# Changing a nanobody against a NIPSNAP domain-containing protein, step by step

The target is a NIPSNAP domain-containing protein from Alphaproteobacteria: MIVDFRTYTLSVGYVPKFLELFENIGLPIQKKILGNFLAMFKHEFGNTNEIIHMWGYESFQDREKRRSECAKNEEFLAYVKEARQYIIKQEVKLLIPTPSSPILRVKS

The starting binder is a nanobody, numbered here sequentially from its first residue: QVQLVESGGGLVQAEGSLRLSCLVSGDVFGPYWVGWYRQAPGKQREFVARIMFFGKIEYADSVRGRFTISKDNSKKTLYLQMGSLQPEDTAVYYCRLIRFGYYWGQGTQVTVSS

The predicted pose of the binder on its target:
Amino acid sequence: MIVDFRTYTLSVGYVPKFLELFENIGLPIQKKILGNFLAMFKHEFGNTNEIIHMWGYESFQDREKRRSECAKNEEFLAYVKEARQYIIKQEVKLLIPTPSSPILRVKS
Amino acid sequence: QVQLVESGGGLVQAEGSLRLSCLVSGDVFGPYWVGWYRQAPGKQREFVARIMFFGKIEYADSVRGRFTISKDNSKKTLYLQMGSLQPEDTAVYYCRLIRFGYYWGQGTQVTVSS
């Protein structure tokens, strides 16, 4: 399993609006195609305009296939147009769980 | 639970007009996407028009300028005003809602004769 670890920096004060948009619209669209939504976090302290969300994939090739399908999906493309107005910066890390990670026992 | 019921389809001459309605029933809390898709015989279901989460309206290029989407929140009804209809607009028209999941209506047939 690999983990796509995504950090978005949002416009000041827009975390609640973005979370509402993601949970109502973005997640249904993306979960159908990407399959394995792992978690989403916001900062309690620190960078309070950041959110962190993570997707699991079987392999880098699986991630490439699923993200390619997502990029062709007309509803996803429309969602991105609506959502990107709040996104200032995107950072992406591709991580490999270590053997003791509980995420390996739930579902990758 | 959300239910979508379309009405207003039928047979119309080319260059004619129809208004489709979609009644949205059930527990819908918070904002959502709502719109219209259509499926012609032997083709994939395609996007027609939608009202997005913050109220922006989007149209497919093939219907822009001819169709108008609107909603009446007090009546819980989505509308599609279709003008300058052509035979290629013949399809089953479906109401679509996105909120924590996907919802489809059963569809209403629109047939445009030449």

All structures and binding outcomes below are computer estimates, drawn from predicted interfaces; nothing has been measured in the laboratory.

Step 1. The replacement is W33F+M52T, pairing a position in CDR1 with one in CDR2. Predicted affinity is essentially unchanged, so the parent stays as it is. In the parent, W33 lies against target I25, I29, E75, A78 and Y79 and hydrogen-bonds to E82. F33 keeps I25, A78 and Y79 but loses the hydrogen bond. M52 touches target A78 and E82, while T52 forms a hydrogen bond to E82. One polar contact with E82 thus disappears as another appears, which may be why the pair comes out even.

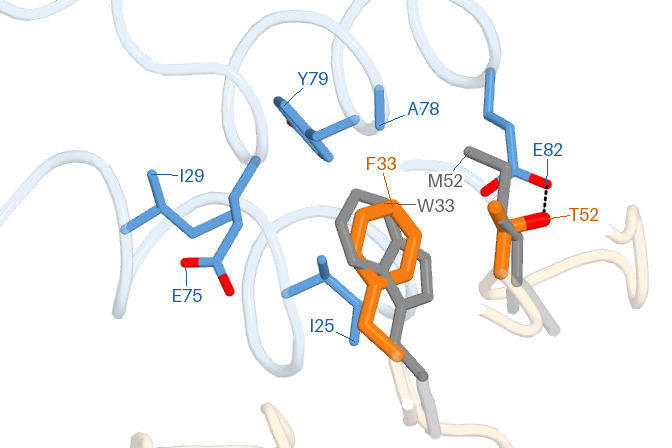
W33F+M52T, with the old side chains in gray, the new ones in orange and target residues I25, I29, E75, A78, Y79 and E82 in blue. Throughout, dashed lines are the polar contacts of just the one model drawn; the description keeps to bonds found in a majority of the models.

Step 2. The replacement is F53L+R96H, one residue in CDR2 and one in CDR3. By the model, this version is about as likely to bind as the parent, which is kept. F53 sits among target E20, L21, N24 and I25, and its backbone hydrogen-bonds to E82. L53 still covers E20, L21 and I25, but the backbone bond is gone. R96 forms a salt bridge with target E75; H96 holds on with a hydrogen bond. Leucine is also greasy, so it probably remains at ease beside L21 and I25.

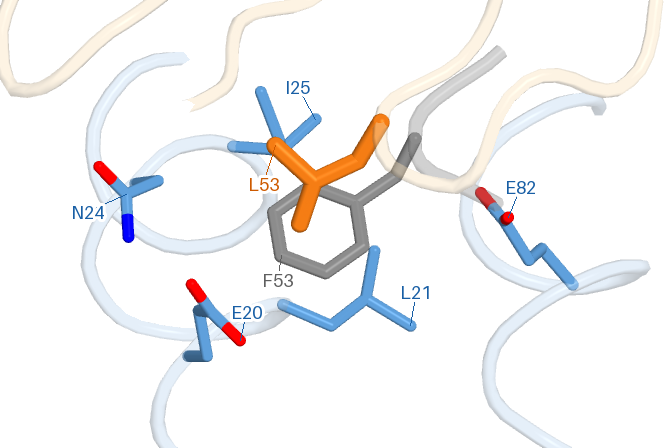
F53L, shown with target residues E20, L21, N24, I25 and E82.

Step 3. The replacement is R50K+M52R, both in CDR2. The change is expected to make a much weaker binder, and the parent stands. In the parent, R50 forms a salt bridge with target E74, and M52 rests on A78 and E82. For the new pair, the model finds no dependable placement, so there are no new contacts to read. Lysine keeps the positive charge of arginine, so charge alone does not account for the result, and the two replacements cannot be told apart.

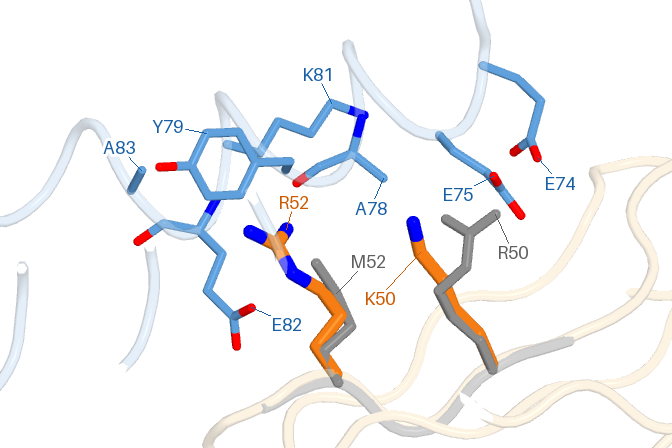
R50K+M52R laid onto the parent's pose, near target residues E74, E75, A78, Y79, K81, E82 and A83.

Step 4. The replacement is R50H+F54E, again within CDR2. Predicted affinity falls sharply, and the parent is retained. R50 pairs with target E74, as before. F54 lies on target L21, E82 and Y86, and its backbone hydrogen-bonds to E82. The altered complex has no trustworthy pose. A glutamate at 54 would bring negative charge toward E82, which is also negative, and that is a plausible source of trouble. Losing the arginine at 50 could matter just as much.

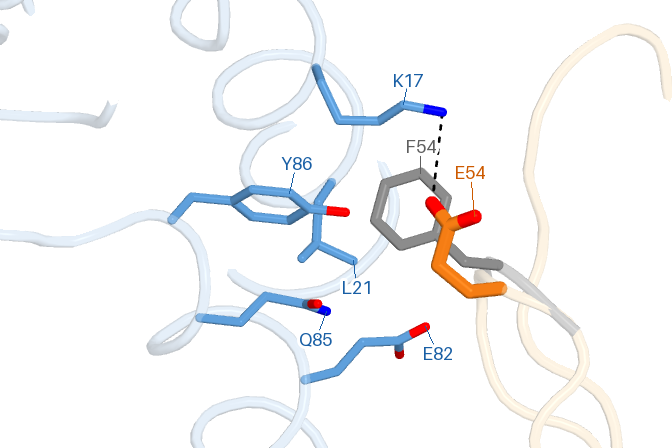
F54E, shown with target residues K17, L21, E82, Q85 and Y86.

Step 5. The replacement is R50D+R99F, joining CDR2 and CDR3. This design is far less likely to bind, by the model, so the parent does not change. R50 makes the salt bridge to target E74, whereas R99 only grazes N24 in the parent. No reliable arrangement emerges for the new pair. Aspartate at 50 reverses the charge facing E74, so repulsion probably replaces attraction there. The part played by R99F remains unknown.

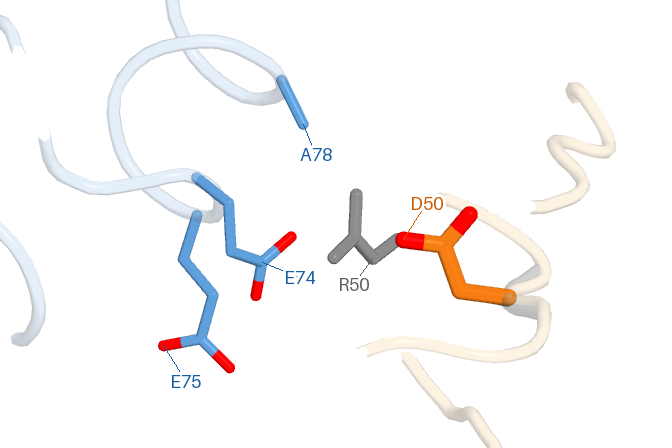
R50D laid onto the parent's pose, near target residues E74, E75 and A78.

Step 6. The replacement is I98E, a single change in CDR3. It is expected to be a much weaker binder, and the parent is kept. I98 nestles against target I25 and I29, two greasy residues on one helix. With glutamate there, the model no longer settles on a credible complex. The likely reason is simple: a charged side chain is a poor partner for isoleucines. Because this replacement stands alone, the predicted loss belongs to it.

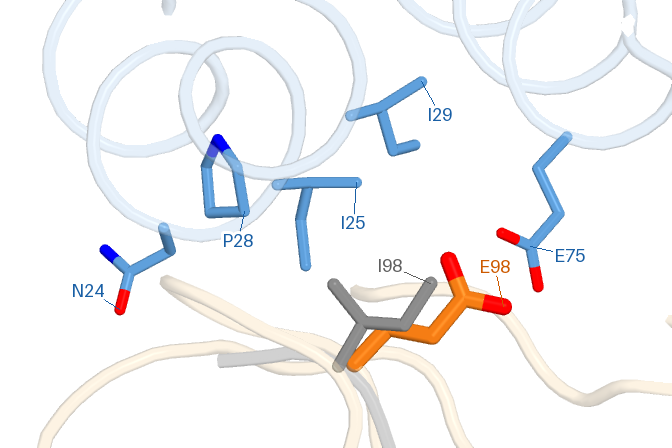
I98E laid onto the parent's pose, near target residues N24, I25, P28, I29 and E75.

Step 7. The replacement is F53M, on its own in CDR2. The computed binding barely moves, and the parent remains. M53 still covers target E20, L21 and I25, though it gives up N24 and the backbone hydrogen bond to E82. Elsewhere, F54 loses its contact with E82 and W33 its contact with E75, while R96 now also rests against E75. Methionine is nonpolar and fairly long, which probably lets it stand in for phenylalanine on this greasy patch.

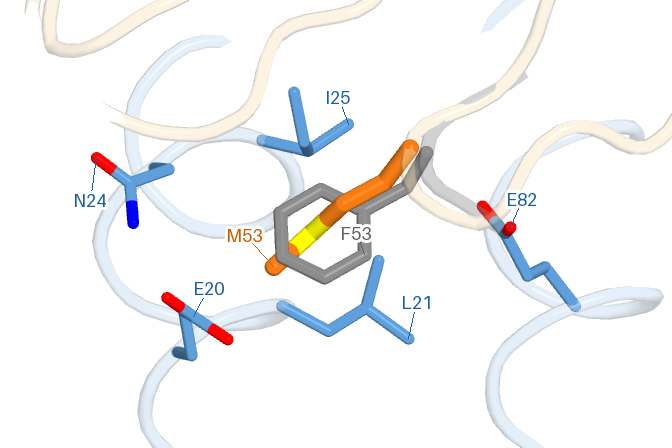
F53M, shown with target residues E20, L21, N24, I25 and E82.

Step 8. The replacement is F54S+F100G, one position in CDR2 and one in CDR3. This version is more likely to bind, by the model, and becomes the new parent. F54 had covered target L21, E82 and Y86. S54 gives up that cover, keeps the backbone hydrogen bond to E82 and adds one from its side chain. F100 had touched target E23 and N24; G100 loses the side chain but keeps the backbone-to-backbone hydrogen bond with N24. A small polar residue may simply suit E82 better than a bulky ring, though the two replacements are not separated.

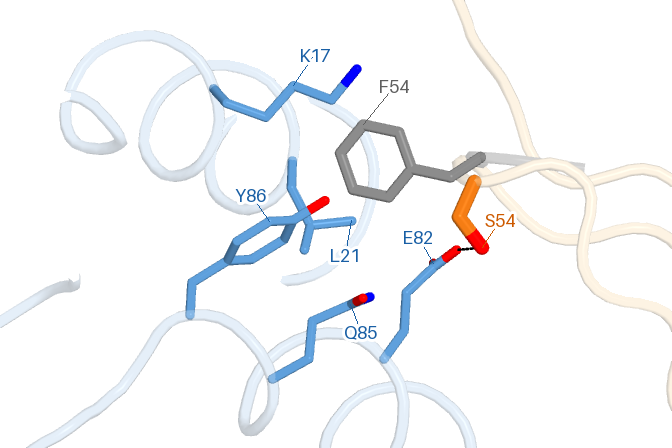
F54S, shown with target residues K17, L21, E82, Q85 and Y86.

Step 9. The replacement is Y102K, alone in CDR3. Predicted affinity rises, and this design is carried forward as the parent. Y102 had rested on target P28 and K32; K102 keeps P28 only. The visible gain lies elsewhere, where binder R99 now forms a salt bridge with target E20. Lysine's own listed contacts do not explain the improvement. Its positive charge may still be welcome on a target surface that carries several glutamates, E75 among them.

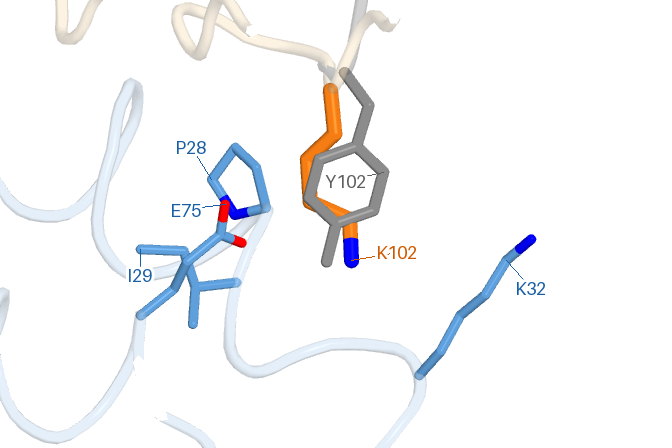
Y102K, shown with target residues P28, I29, K32 and E75.

Step 10. The replacement is M52T, now tested by itself in CDR2. The model expects binding on a par with the parent, which stays in place. M52 touches target E82, and T52 swaps that touch for a hydrogen bond to the same residue. At the same time, binder E58 loses its salt bridge with target K81. A gain at one point and a loss at another may roughly cancel. The result also suggests that threonine is tolerated at 52.

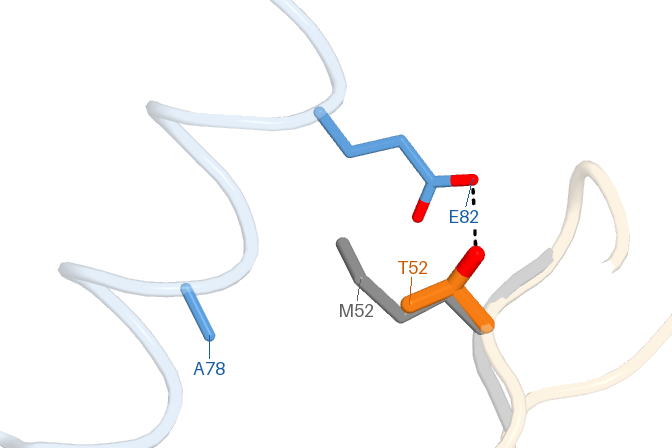
M52T, shown with target residues A78 and E82.

Step 11. The replacement is F53D+K102R, spanning CDR2 and CDR3. This is predicted to be a far weaker binder, and the parent is unchanged. F53 covers target E20, L21 and I25, but D53 holds no steady contact with the target at all. R102 still rests on P28, though its positive charge comes close to that of target K32. W33 and S54 also lose contacts. Aspartate is charged and short, a likely mismatch for a greasy patch bordered by glutamates. The cost of K102R cannot be judged separately.

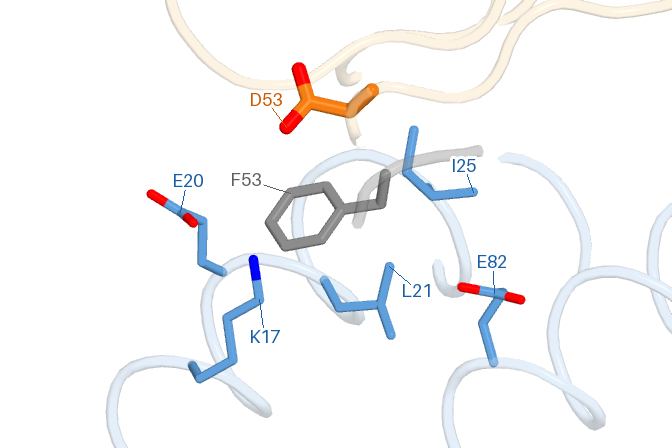
F53D, shown with target residues K17, E20, L21, I25 and E82.

Step 12. The replacement is I98V+G100N, both in CDR3. Predicted affinity drops steeply, so the parent holds. I98 sits on target I25, P28 and I29, while V98 only skims N24, I25 and E75. N100 preserves the backbone-to-backbone hydrogen bond with N24. F53 also loses E20 and I25, although P31 gains contacts with E20 and N24. Valine is greasy but smaller than isoleucine, so it may fill this spot less well. Asparagine at 100 could share the blame.

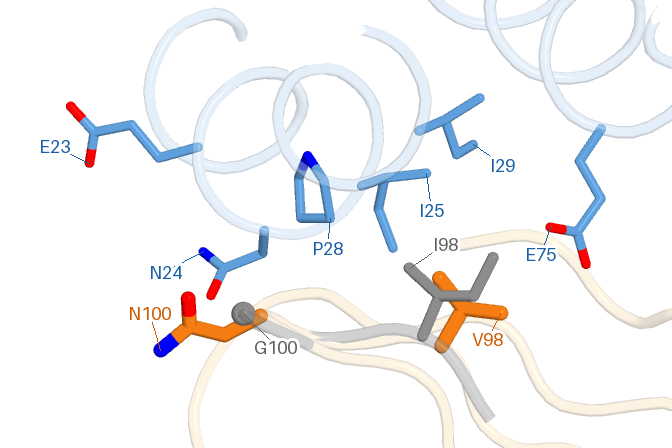
I98V+G100N, shown with target residues E23, N24, I25, P28, I29 and E75.

Step 13. The replacement is F53T+G100L, in CDR2 and CDR3. By the model, this design is much less likely to bind, and the parent is kept. F53 offers its ring to target E20, L21 and I25, and G100 meets N24 through its backbone. Neither new residue has a placement worth trusting. Threonine is smaller and more polar than phenylalanine, so it probably covers L21 and I25 poorly. Leucine also adds bulk where glycine has none, and the step does not say which matters more.

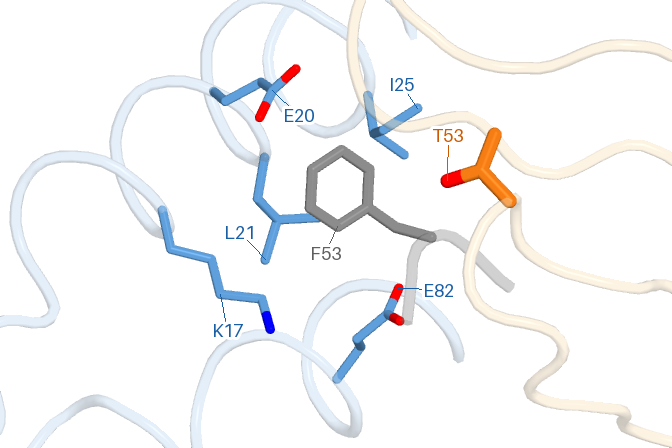
F53T laid onto the parent's pose, near target residues K17, E20, L21, I25 and E82.

Step 14. The replacement is M52T+R96K, one in CDR2 and one in CDR3. It is expected to be a stronger binder and takes over as the parent. T52 again hydrogen-bonds to target E82, and K96 keeps the salt bridge that R96 made with E75. K102 now reaches I29 and forms its own salt bridge with E75. Y37 loses E74, and E58 loses K81. M52T alone made no real difference in step 10, so the gain probably depends on R96K, either by itself or together with T52. The extra contacts of K102 may be part of it.

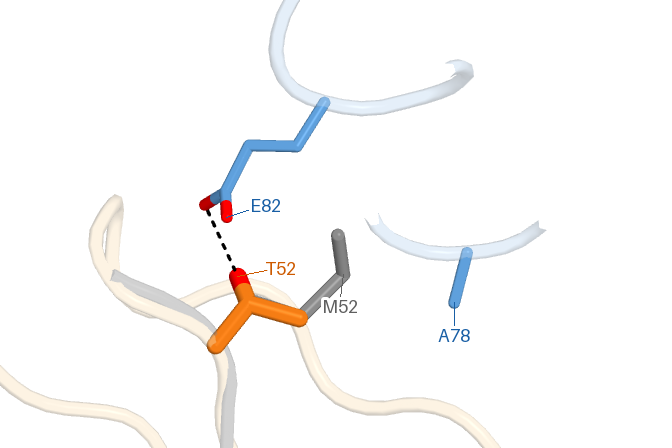
M52T, as combined with R96K, shown with target residues A78 and E82.

Step 15. The replacement is Y32I, alone in CDR1. The computed outcome is a much weaker binder, and the parent remains. Y32 only brushes target I25, and I32 has no lasting contact with the target. Nearby, W33 loses its hydrogen bond to E82 and K102 its contact with I29, while Y37 and K96 gain contacts with E74 and E75. So slight a direct contact does not explain so large a predicted loss. Y32 may matter more for supporting its neighbors, but that is only a guess.

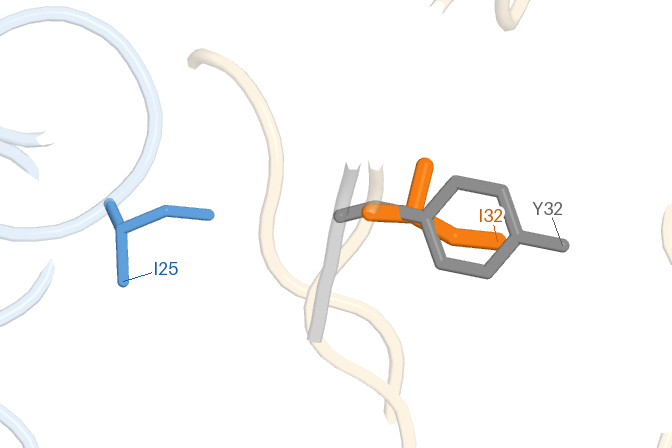
Y32I, shown with target residue I25.

Step 16. The replacement is P31G, also a lone change in CDR1. Predicted affinity holds level, and the parent is not replaced. P31 lies at the edge of the interface, just reaching target E20. G31 forms backbone hydrogen bonds to E20 and N24, but R99 loses its salt bridge with E20. The new bonds may offset the lost one, leaving little net effect.

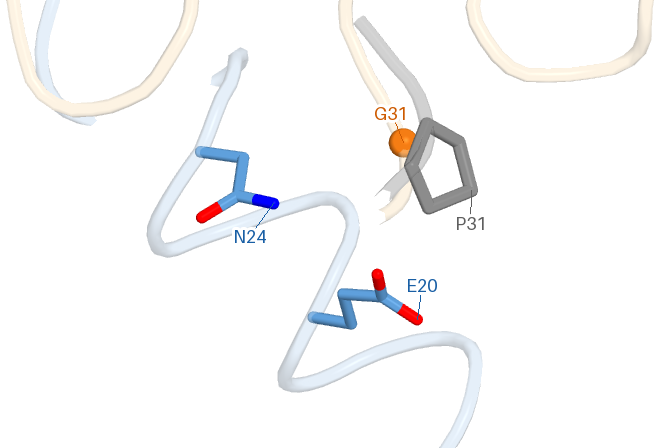
P31G, shown with target residues E20 and N24.

Step 17. The replacement is P31G+E58D, in CDR1 and CDR2. The model again sees no meaningful difference in binding, and the parent stays. G31 makes the same backbone hydrogen bonds to target E20 and N24, and R99 again lets go of E20. E58 is only loosely near target A78 and K81; D58, one carbon shorter, stays near A78 alone. K102 also leaves P28. With so little contact at 58 to begin with, a small effect there is unsurprising.

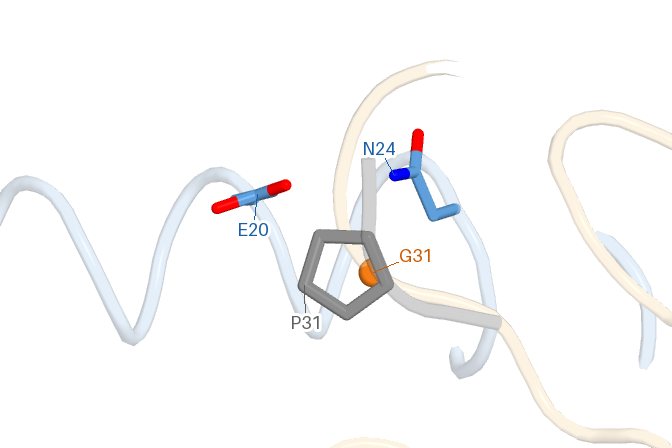
P31G, as combined with E58D, shown with target residues E20 and N24.

Step 18. The replacement is W33I+R99K, in CDR1 and CDR3. Predicted affinity falls heavily, and the parent is kept. W33 spreads over target I25, I29, A78 and Y79 and hydrogen-bonds to E82, while R99 pairs with E20 and touches N24. The model gives no firm position for either new residue. Isoleucine is greasy but lacks both the broad ring and the means to hydrogen-bond, so it is the likelier culprit. Lysine at least keeps the positive charge at 99, though its effect is not isolated.

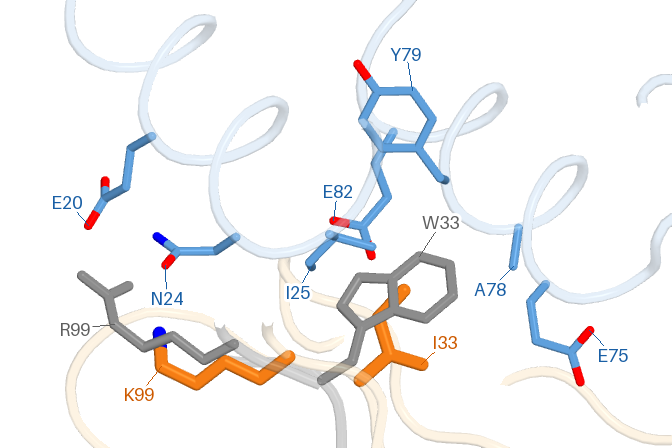
W33I+R99K, shown with target residues E20, N24, I25, E75, A78, Y79 and E82.

The best design overall is the one from step 14. It differs from the start by M52T, F54S, R96K, F100G and Y102K, and is predicted to bind far better than the starting nanobody: QVQLVESGGGLVQAEGSLRLSCLVSGDVFGPYWVGWYRQAPGKQREFVARITFSGKIEYADSVRGRFTISKDNSKKTLYLQMGSLQPEDTAVYYCKLIRGGKYWGQGTQVTVSS

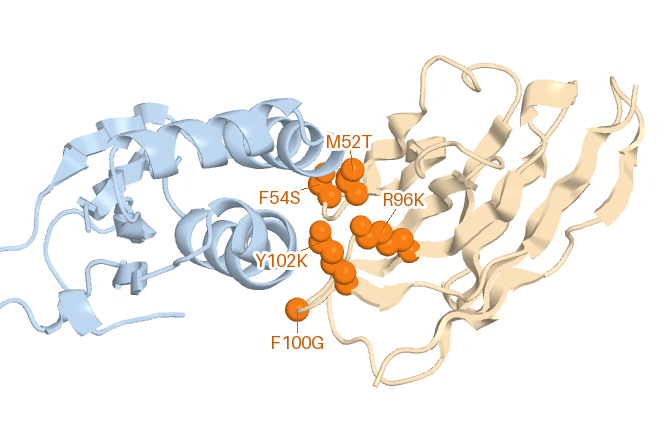
The whole final complex, with the target in pale blue, the binder in pale orange and the side chains that differ from the start as orange spheres.

## What this target wants from a binder

The predicted site joins greasy residues, chiefly L21, I25, I29 and A78, to a generous set of glutamates. The predictions favor a binder that answers both.

For the greasy part, they favor a large aromatic residue at 33, where phenylalanine is tolerated alongside M52T. At 53 they favor a sizeable nonpolar side chain: phenylalanine, leucine and methionine all hold up, while the designs with aspartate or threonine fail, each beside a second replacement. At 98, isoleucine is the safe choice. Glutamate alone is very costly there, and valine does badly in company with G100N.

For the acidic part, positive charge is favored at 50, 96 and 102, facing E74 and E75. Every design that alters R50 fares far worse, even with lysine, but always with another replacement present, so keeping arginine is prudent rather than proven. Lysine serves well at 96 and 102. Near E82, small polar residues look suitable: serine at 54, tested with F100G, and threonine at 52. R99 can pair with E20, yet losing that salt bridge in the P31G designs costs little.

Glycine at 100 accompanies a gain, and the designs with asparagine or leucine there do poorly, though never with that change alone. Y32 is best left in place, even if its contacts do not show why. Positions 31 and 58 appear forgiving.

Above all, the predictions advise against negative charge facing this surface, whether among the greasy residues or opposite the glutamates.